Engineer: How does a nanobody grip a helical surface where aromatic and aliphatic side chains sit beside charged ones? It has to cover the greasy groups without stranding the charges away from water. That is the problem posed by this site on non-histone chromosomal protein 6.

The target sequence is: MPKASAKTSKSKGRGAEKKKKDPNAPKRGLSAYMFFANEQRENVREENPGISFGQVGKVLGDRWKALSEKQREPYEKKAATDKKRYEDEKAKYNAQEDDEDSG

The starting nanobody is: QLQLVESGGGLVQAGGSLRLSCTASGSVFLAGWFRQGPGKEREFVASIYWADGKTYYVDSVKGRFTISRDNAKNTLYLQMNSLKSEDTAVYYCAALSERGGGLEEHWGKGTRVTVSS

Predicted starting complex, target first:
């Protein structure tokens, strides 16, 4: 019979942290902007040697906002694909938890 | 709103080592360490891109400092070896985090490192 009344801050179901980190848990998908930013970060550094953190963010943000809808489409597609990847992985992850005893 | 909490600063003799930590409360695109010595402007020390772990260092710390991150703990580290008196500074954790289709710069409060000879 496990401990029923263990001292626990049950009202802190998530506490200050988002959740326990399971290294096998799937990672959430990236936004379209994040795909853009990851792709463009090297160009920004090459074009701006010695650029500061604030300026990296500003340049990438300005370039993203300057894109047309058509120019954003490839990144939106990457984001949609990554979201599907996440959902598929999450479904498999949840099924493994349901089937944990037969490991 | 991203929060950055540093730890690990202190007093150390020249030649010694310290490890700084910085825990982030949310997603990170680029993180790094900056430092401000007495009477000096804040200067870049090292940075790391969160997605692939690519690192950058100012020349004066190459071979002595190692920046790293732990995705599971969402924590940035700076391992500082072969410390010199010129490394004495307040060390700040900094990060760029996505917000509303842009990257916002966030800073920690800083942790003091004093290298005595």
């Amino acid at each position: 019979m496990p401990k029923a009344s263990a001292k626990t801050s049950k009202s802190k179901g998530r506490g200050a942290e988002k959740k326990k980190k399971d290294p096998n848990a799937p990672k959430r998908g990236l936004s379209a902007y994040m795909f853009f930013a990851n792709e463009q970060r090297e160009n920004v550094r090459e074009e701006n040697p010695g650029i500061s953190f604030g300026q990296v963010g500003k340049v990438l943000g300005d370039r993203w906002k300057a894109l047309s809808e058509k120019q954003r489409e490839p990144y939106e597609k990457k984001a949609a694909t990554d979201k599907k990847r996440y959902e598929d992985e999450k479904a498999k992850y949840n099924a493994q938890e349901d089937d944990e005893d037969s490991g | 709103q991203l929060q950055l909490v540093e730890s690990g600063g202190g007093l150390v003799q020249a030649g010694g080592s310290l490890r700084l930590s910085c825990t982030a409360s949310g997603s990170v695109f680029l993180a790094g360490w900056f430092r401000q010595g007495p009477g000096k402007e804040r200067e870049f020390v090292a940075s790391i891109y969160w997605a692939d772990g690519k690192t950058y260092y100012v020349d004066s710390v190459k071979g002595r400092f190692t920046i790293s991150r732990d995705n599971a703990k969402n924590t940035l580290y700076l391992q500082m070896n072969s410390l010199k008196s010129e490394d004495t500074a307040v060390y700040y954790c900094a990060a760029l985090s996505e917000r509303g289709g842009g990257l916002e710069e966030h800073w920690g409060k800083g942790t003091r490192v004093t290298v005595s000879s």

Analyst: All structures and outcomes here are computed predictions, untested by experiment. Numbering runs sequentially along each chain, with no antibody scheme.

At the start, binder L30, F34, S47, A94 and L96 surround target F53. Binder F29 lies against target M34, A37, N38, R41 and L60, while binder D52 forms a salt bridge with target R41. Each trial is made on, and compared with, the best design so far, called the template.

Engineer: Does L103→F + E105→D reduce the binder's hold on the target?

Analyst: Yes, the predicted hold is reduced. In the template, binder L103 rests on target Y33 and G57, and binder E105 hydrogen-bonds to the backbone of target G54. The variant has no reliable pose, so its contacts cannot show whether the bulkier ring or the shorter acid is responsible. Neither change is kept.

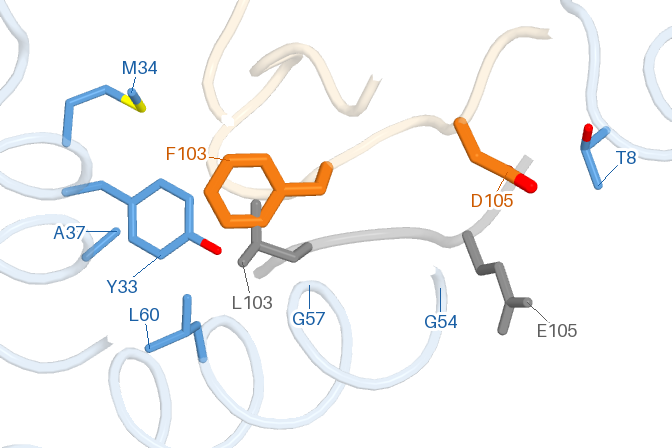
L103→F + E105→D is shown near target Y33, G54 and G57, with old side chains gray, new ones orange and target residues blue. Dashes in these pictures mark polar contacts in a single prediction; the text follows the consensus of the predictions, so the two can differ.

Engineer: After L96→N, does binding go down?

Analyst: Yes, predicted binding goes down, so leucine stays. Binder L96 touches target F53 and V56. Asparagine keeps F53 and hydrogen-bonds to its backbone, but loses V56. Elsewhere, binder Y56 gains a hydrogen bond to target R45, and binder E105 loses its bond to target G54. The new polar contacts apparently do not repay the lost ones and the cost of burying an amide.

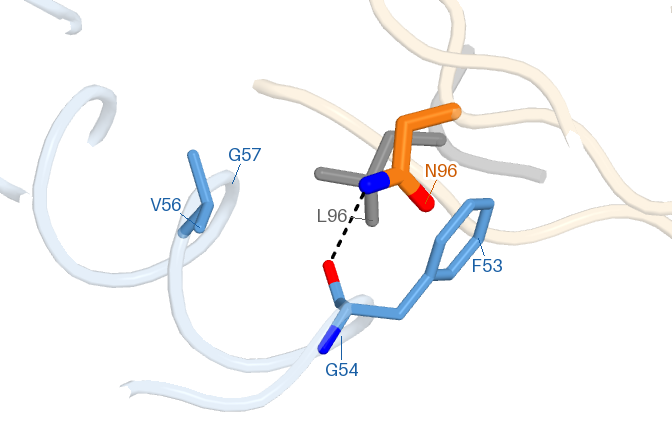
L96→N is shown with target F53, G54, V56 and G57.

Engineer: Is F29→L + A94→G worth pursuing for binding?

Analyst: No, it is predicted to bind worse, and the template stands. Leucine at binder position 29 keeps target A37 and N38 but no longer reaches M34, R41 or L60. Glycine at 94 lacks the methyl group that meets target F53. Both changes thin the packing, so either could be responsible.

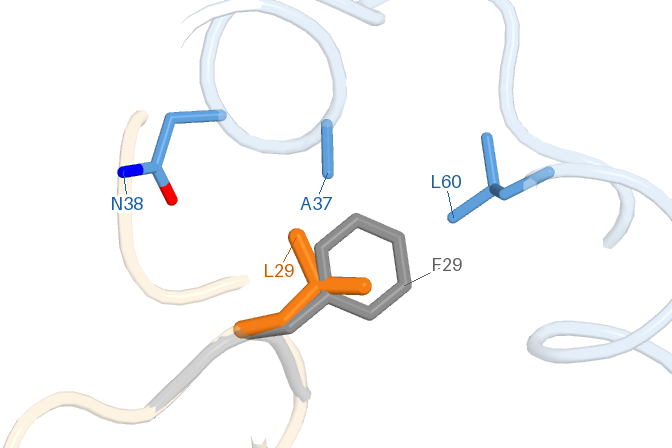
F29→L is shown near target A37, N38 and L60, with the old binder laid onto the new pose.

Engineer: Would E105→L hurt how the binder sticks?

Analyst: No, it is predicted to help, and this becomes the template. Binder position 105 trades its hydrogen bond to the target G54 backbone for packing against target F53, although binder L96 loses touch with target V56. A nonpolar neighbour probably suits that aromatic ring better than a carboxylate does.

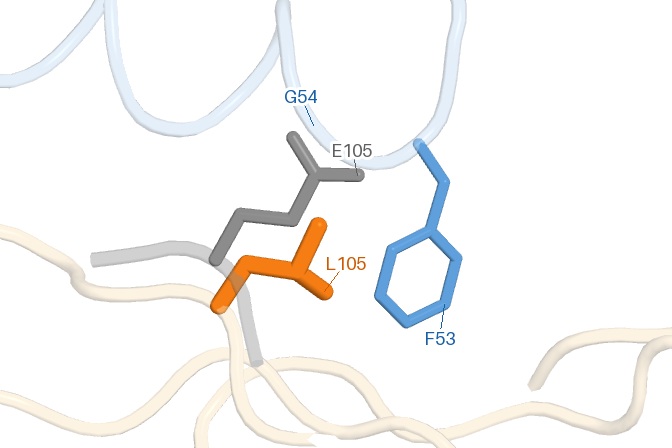
E105→L is shown beside target F53 and G54.

Engineer: Does Y49→F + L103→F loosen the hold?

Analyst: Yes, the modelled hold is much weaker, and both changes are dropped. Without its hydroxyl, binder residue 49 still touches target R41 and R45 but loses the template's hydrogen bond to R45. Binder F103 adds target M34, A37 and L60 to leucine's contacts. Hydrogen bonds from binder Y56 to target E42 and from the binder N71 backbone to target K27 also disappear. The polar losses may outweigh the wider packing.

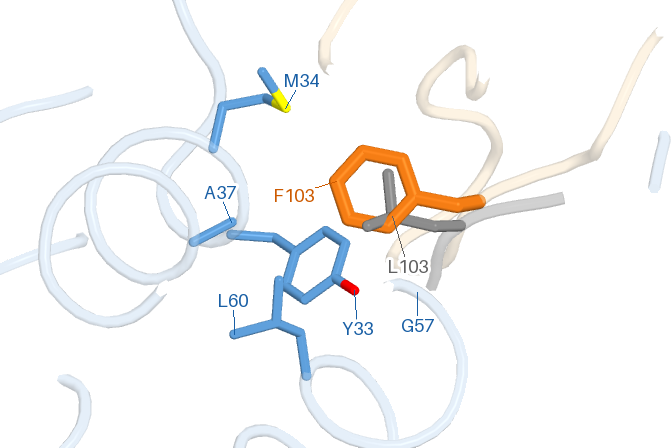
L103→F is shown among target Y33, M34, A37, G57 and L60.

Engineer: With L105→Y, does binding fall?

Analyst: Yes, computed binding falls, so L105 stays. Tyrosine keeps target F53, adds target G54 and hydrogen-bonds to its backbone, while binder Y56 loses its bond to target E42. Glutamate and tyrosine both make that backbone bond and both trail leucine, which suggests that a compact nonpolar fit matters more here.

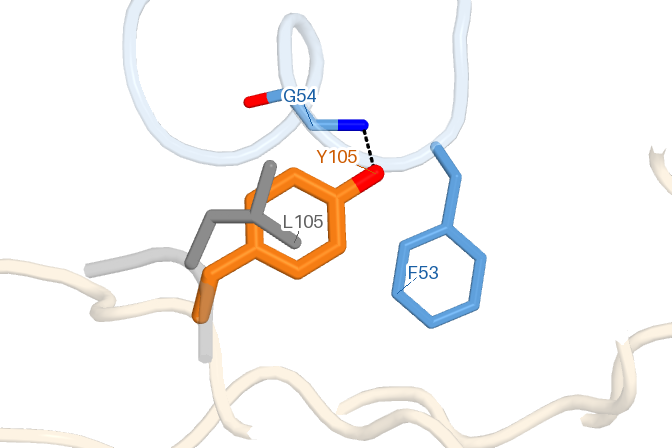
L105→Y is shown next to target F53 and G54.

Engineer: Is L30→V + G32→L worth taking forward for binding?

Analyst: No, it is expected to bind far worse. In the template, binder L30 presses against target F53, and binder G32 only grazes it. The variant cannot be placed with confidence. Leucine might crowd a space that glycine leaves open, or valine might be too short, but both explanations are conjecture.

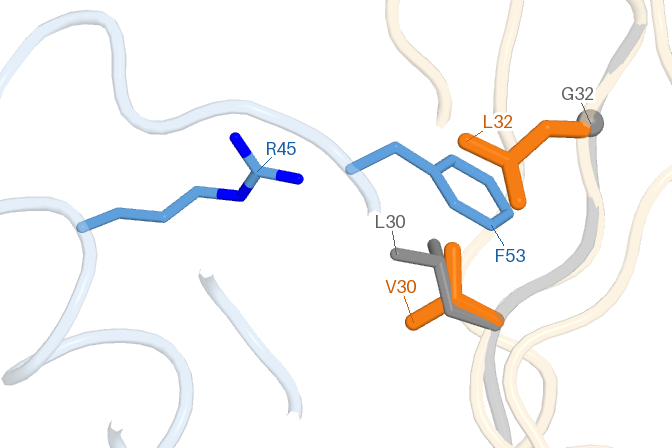
L30→V + G32→L is shown near target R45 and F53, with the variant laid onto the earlier design's pose.

Engineer: Would L30→E hurt binding?

Analyst: Yes, it is predicted to hurt, and leucine is retained. Binder E30 still touches target F53 and gains a salt bridge with target R45. Around it, binder Y49 switches its hydrogen bond from target R45 to N38, binder Y56 gains one to target R41, and binder N71 loses its bond to target K27. The salt bridge may not compensate for this rearrangement, or for putting a charge beside the ring.

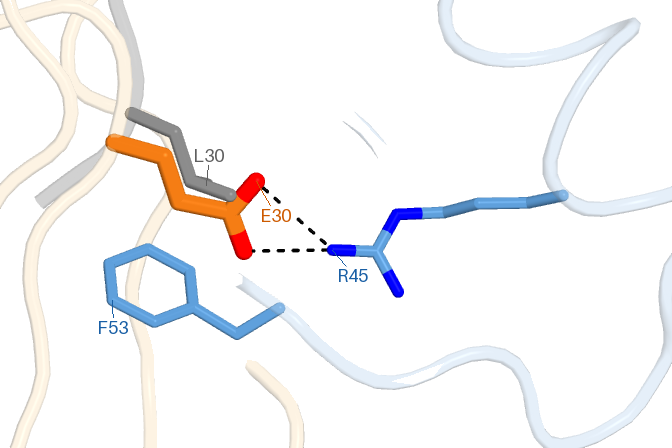
L30→E is shown with target R45 and F53.

Engineer: Does L96→Y + L103→V weaken the hold?

Analyst: Yes, the predicted hold is greatly reduced, so the template is unchanged. Binder L96 normally meets target F53, and binder L103 meets target Y33 and G57. One change adds bulk and the other shortens the reach, but with no trustworthy pose, neither can be singled out.

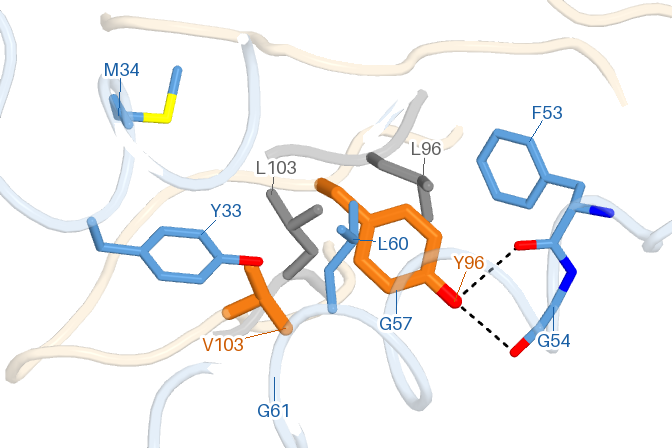
L96→Y + L103→V is shown with target residues including Y33, F53 and G57.

Engineer: After Y56→R + L103→M, does binding drop?

Analyst: No, predicted binding goes up instead, and both changes enter the template. Binder M103 keeps target Y33 and G57 and adds M34, perhaps because its flexible chain follows the surface. Binder R56 still lies against target R45, now placing like charges together, and loses tyrosine's hydrogen bond to target E42. The bond from binder N71 to target K27 also goes. Methionine looks easier to rationalize, but the pair does not isolate it.

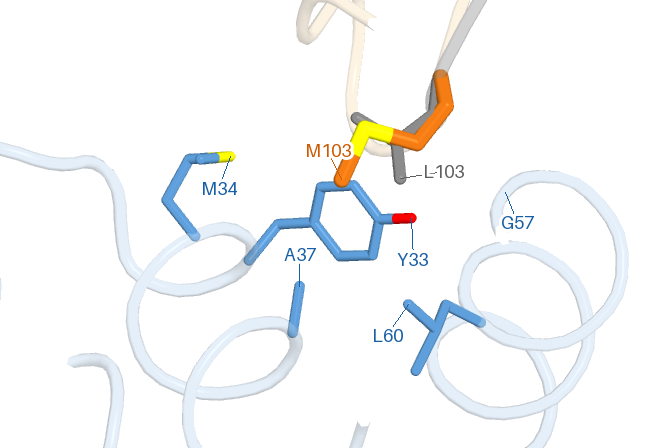
L103→M is shown among target Y33, M34, A37, G57 and L60.

Engineer: Is A51→F worth pursuing?

Analyst: Yes, it is predicted to bind better, and it joins the template. Binder A51 hardly reaches target N38, whereas phenylalanine lies against both N38 and the target's own L30, a loop residue. The gain plausibly comes from covering surface that alanine leaves exposed.

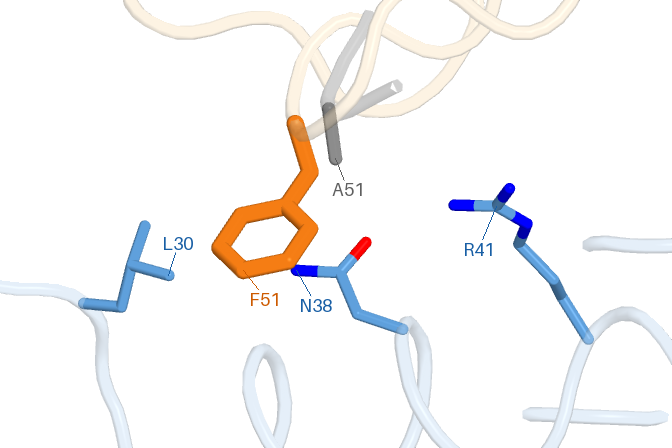
A51→F is shown with target L30, N38 and R41.

Engineer: Would V28→L harm the way it sticks?

Analyst: No, no real effect is predicted, and valine stays. Binder V28 has no stable contact with the target, and leucine only brushes target M34. This position seems too peripheral for an extra carbon to matter.

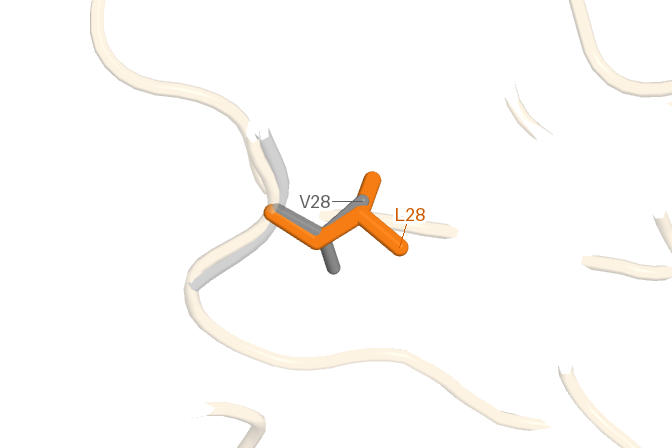
V28→L is shown with no target residue close enough to draw.

Engineer: Does R56→Y + L105→E reduce the hold?

Analyst: Yes, the computed hold is reduced, so neither reversal is kept. Binder Y56 recovers its hydrogen bond to target E42, but binder K54 loses its packing and salt bridge with that same residue. Binder E105 gives up target F53 and scarcely meets G54. This agrees with the earlier preference for L105, though position 56 may contribute too.

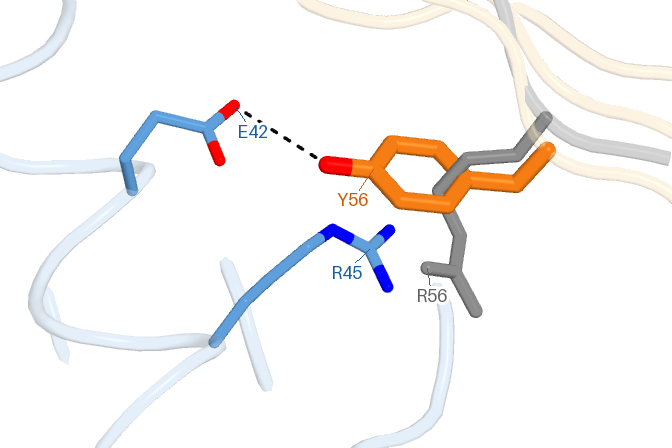
R56→Y is shown beside target E42 and R45.

Engineer: Following F51→N + R56→D, does binding go down?

Analyst: No, predicted binding stays about level, and the template keeps F51 and R56. Binder N51 loses target L30, retains N38 and hydrogen-bonds to R41. Binder D56 replaces the like-charge pairing at target R45 with a salt bridge. A loss at one position may offset a gain at the other, or both changes may be nearly neutral.

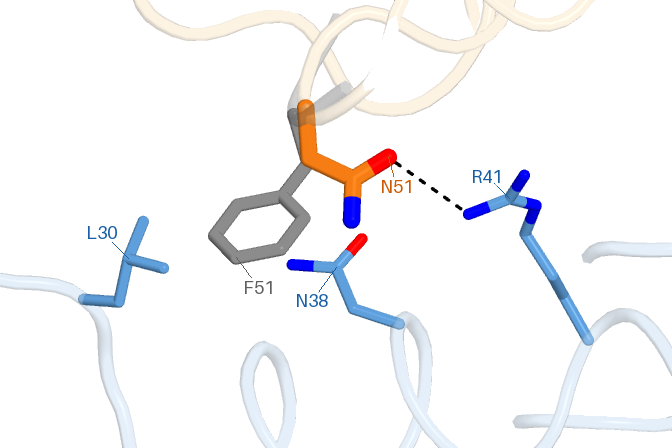
F51→N is shown with target L30, N38 and R41.

Engineer: Does Y49→L + M103→F merit pursuing for binding?

Analyst: No, its modelled binding is far worse, and it is set aside. Binder L49 touches target R41 but cannot hydrogen-bond to R45. Binder F103 adds target A37 and L60 to methionine's contacts. Once again, broader packing at 103 fails to rescue a design lacking Y49, and the rigid ring could itself be part of the problem.

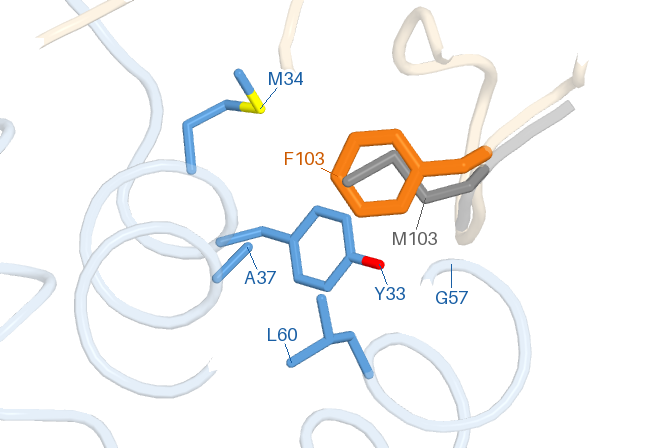
M103→F is shown among target Y33, M34, A37, G57 and L60.

Engineer: Would F29→R hurt the binder's grip?

Analyst: Yes, it is predicted to hurt badly, so F29 stays. That binder ring spans target M34, A37, N38, R41 and L60, and the arginine variant has no dependable pose. A positive charge is probably a poor match for a largely nonpolar patch bordered by another arginine.

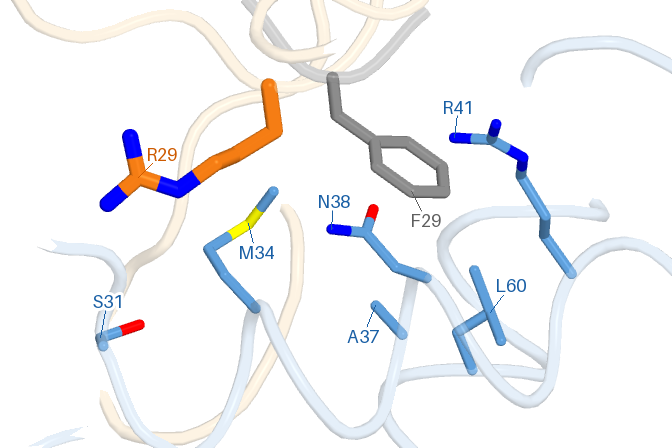
F29→R is shown with target S31, M34, A37, N38, R41 and L60.

Engineer: Does G101→M lessen the hold?

Analyst: No, the predicted hold is essentially unaffected, and glycine remains. Binder G101 skims target Y33, G61 and W64, while methionine leans on target K65. Contact with a flexible lysine may offer too little to make a difference.

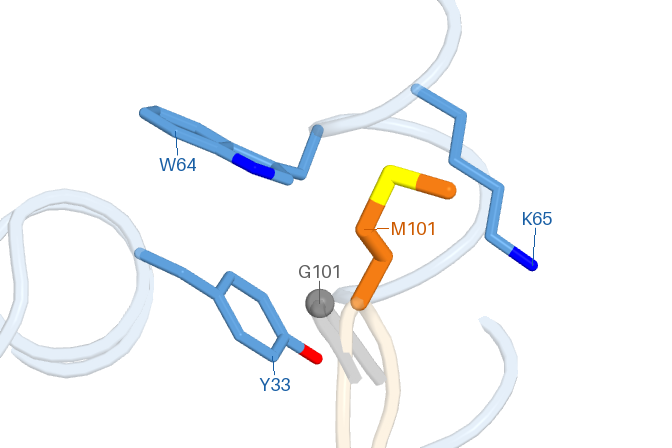
G101→M is shown near target Y33, W64 and K65.

Engineer: After S47→A + D52→T, does binding decline?

Analyst: Yes, predicted binding falls steeply, and the template stands. Binder A47 still meets target F53, but binder T52 merely touches target R41 where aspartate forms a salt bridge. Binder F29 also loses target R41, binder Y49 its hydrogen bond to target R45, and binder K54 its packing on target E42, although binder L96 regains target V56. D52 may help organize this region, but losing the serine hydroxyl could also matter.

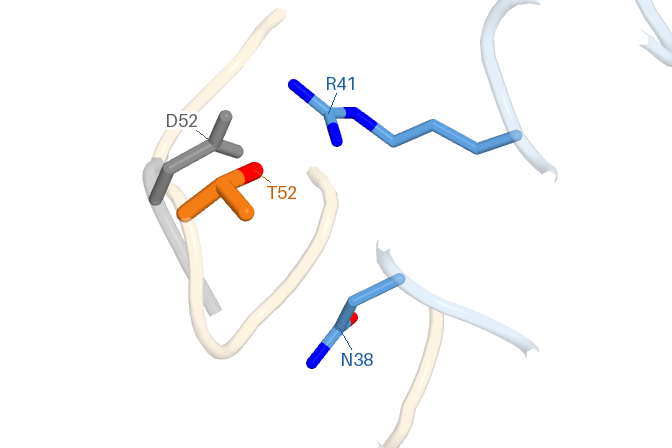
D52→T is shown beside target N38 and R41.

Engineer: Which design comes out best overall?

Analyst: The one carrying A51→F + Y56→R + L103→M + E105→L. It is predicted to bind far better than the starting nanobody, with a confidently modelled interface.

Its sequence is: QLQLVESGGGLVQAGGSLRLSCTASGSVFLAGWFRQGPGKEREFVASIYWFDGKTRYVDSVKGRFTISRDNAKNTLYLQMNSLKSEDTAVYYCAALSERGGGMELHWGKGTRVTVSS

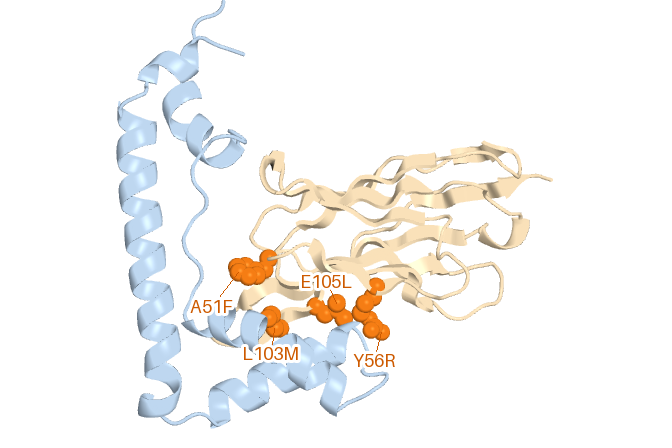
The whole final complex is shown with the target pale blue, the binder pale orange and side chains that differ from the start as orange spheres.

Engineer: What does this target want from a binder?

Analyst: The predictions favor a mostly nonpolar enclosure for target F53, built from binder L30, F34, S47, A94, L96 and L105. Single changes support leucine at 30, 96 and 105. They also favor phenylalanine at binder position 29, across the patch around target M34 and A37, and at 51, against target L30 and N38. Binder M103 and E98 cover target Y33 and M34, although methionine's benefit is never isolated.

Along the charged stretch, the favored design pairs binder D52 with target R41, binder K54 with target E42, and the binder Y49 hydroxyl with target R45. The best charge at binder position 56 is unsettled, and the larger side chains tried at 28 and 101 add little.

The predictions argue against replacing the leucines around target F53 with polar residues, even for a new hydrogen bond or salt bridge, and against arginine at binder position 29. Paired changes also suggest caution about phenylalanine at 103, bulk at 32, and removing binder Y49 or D52.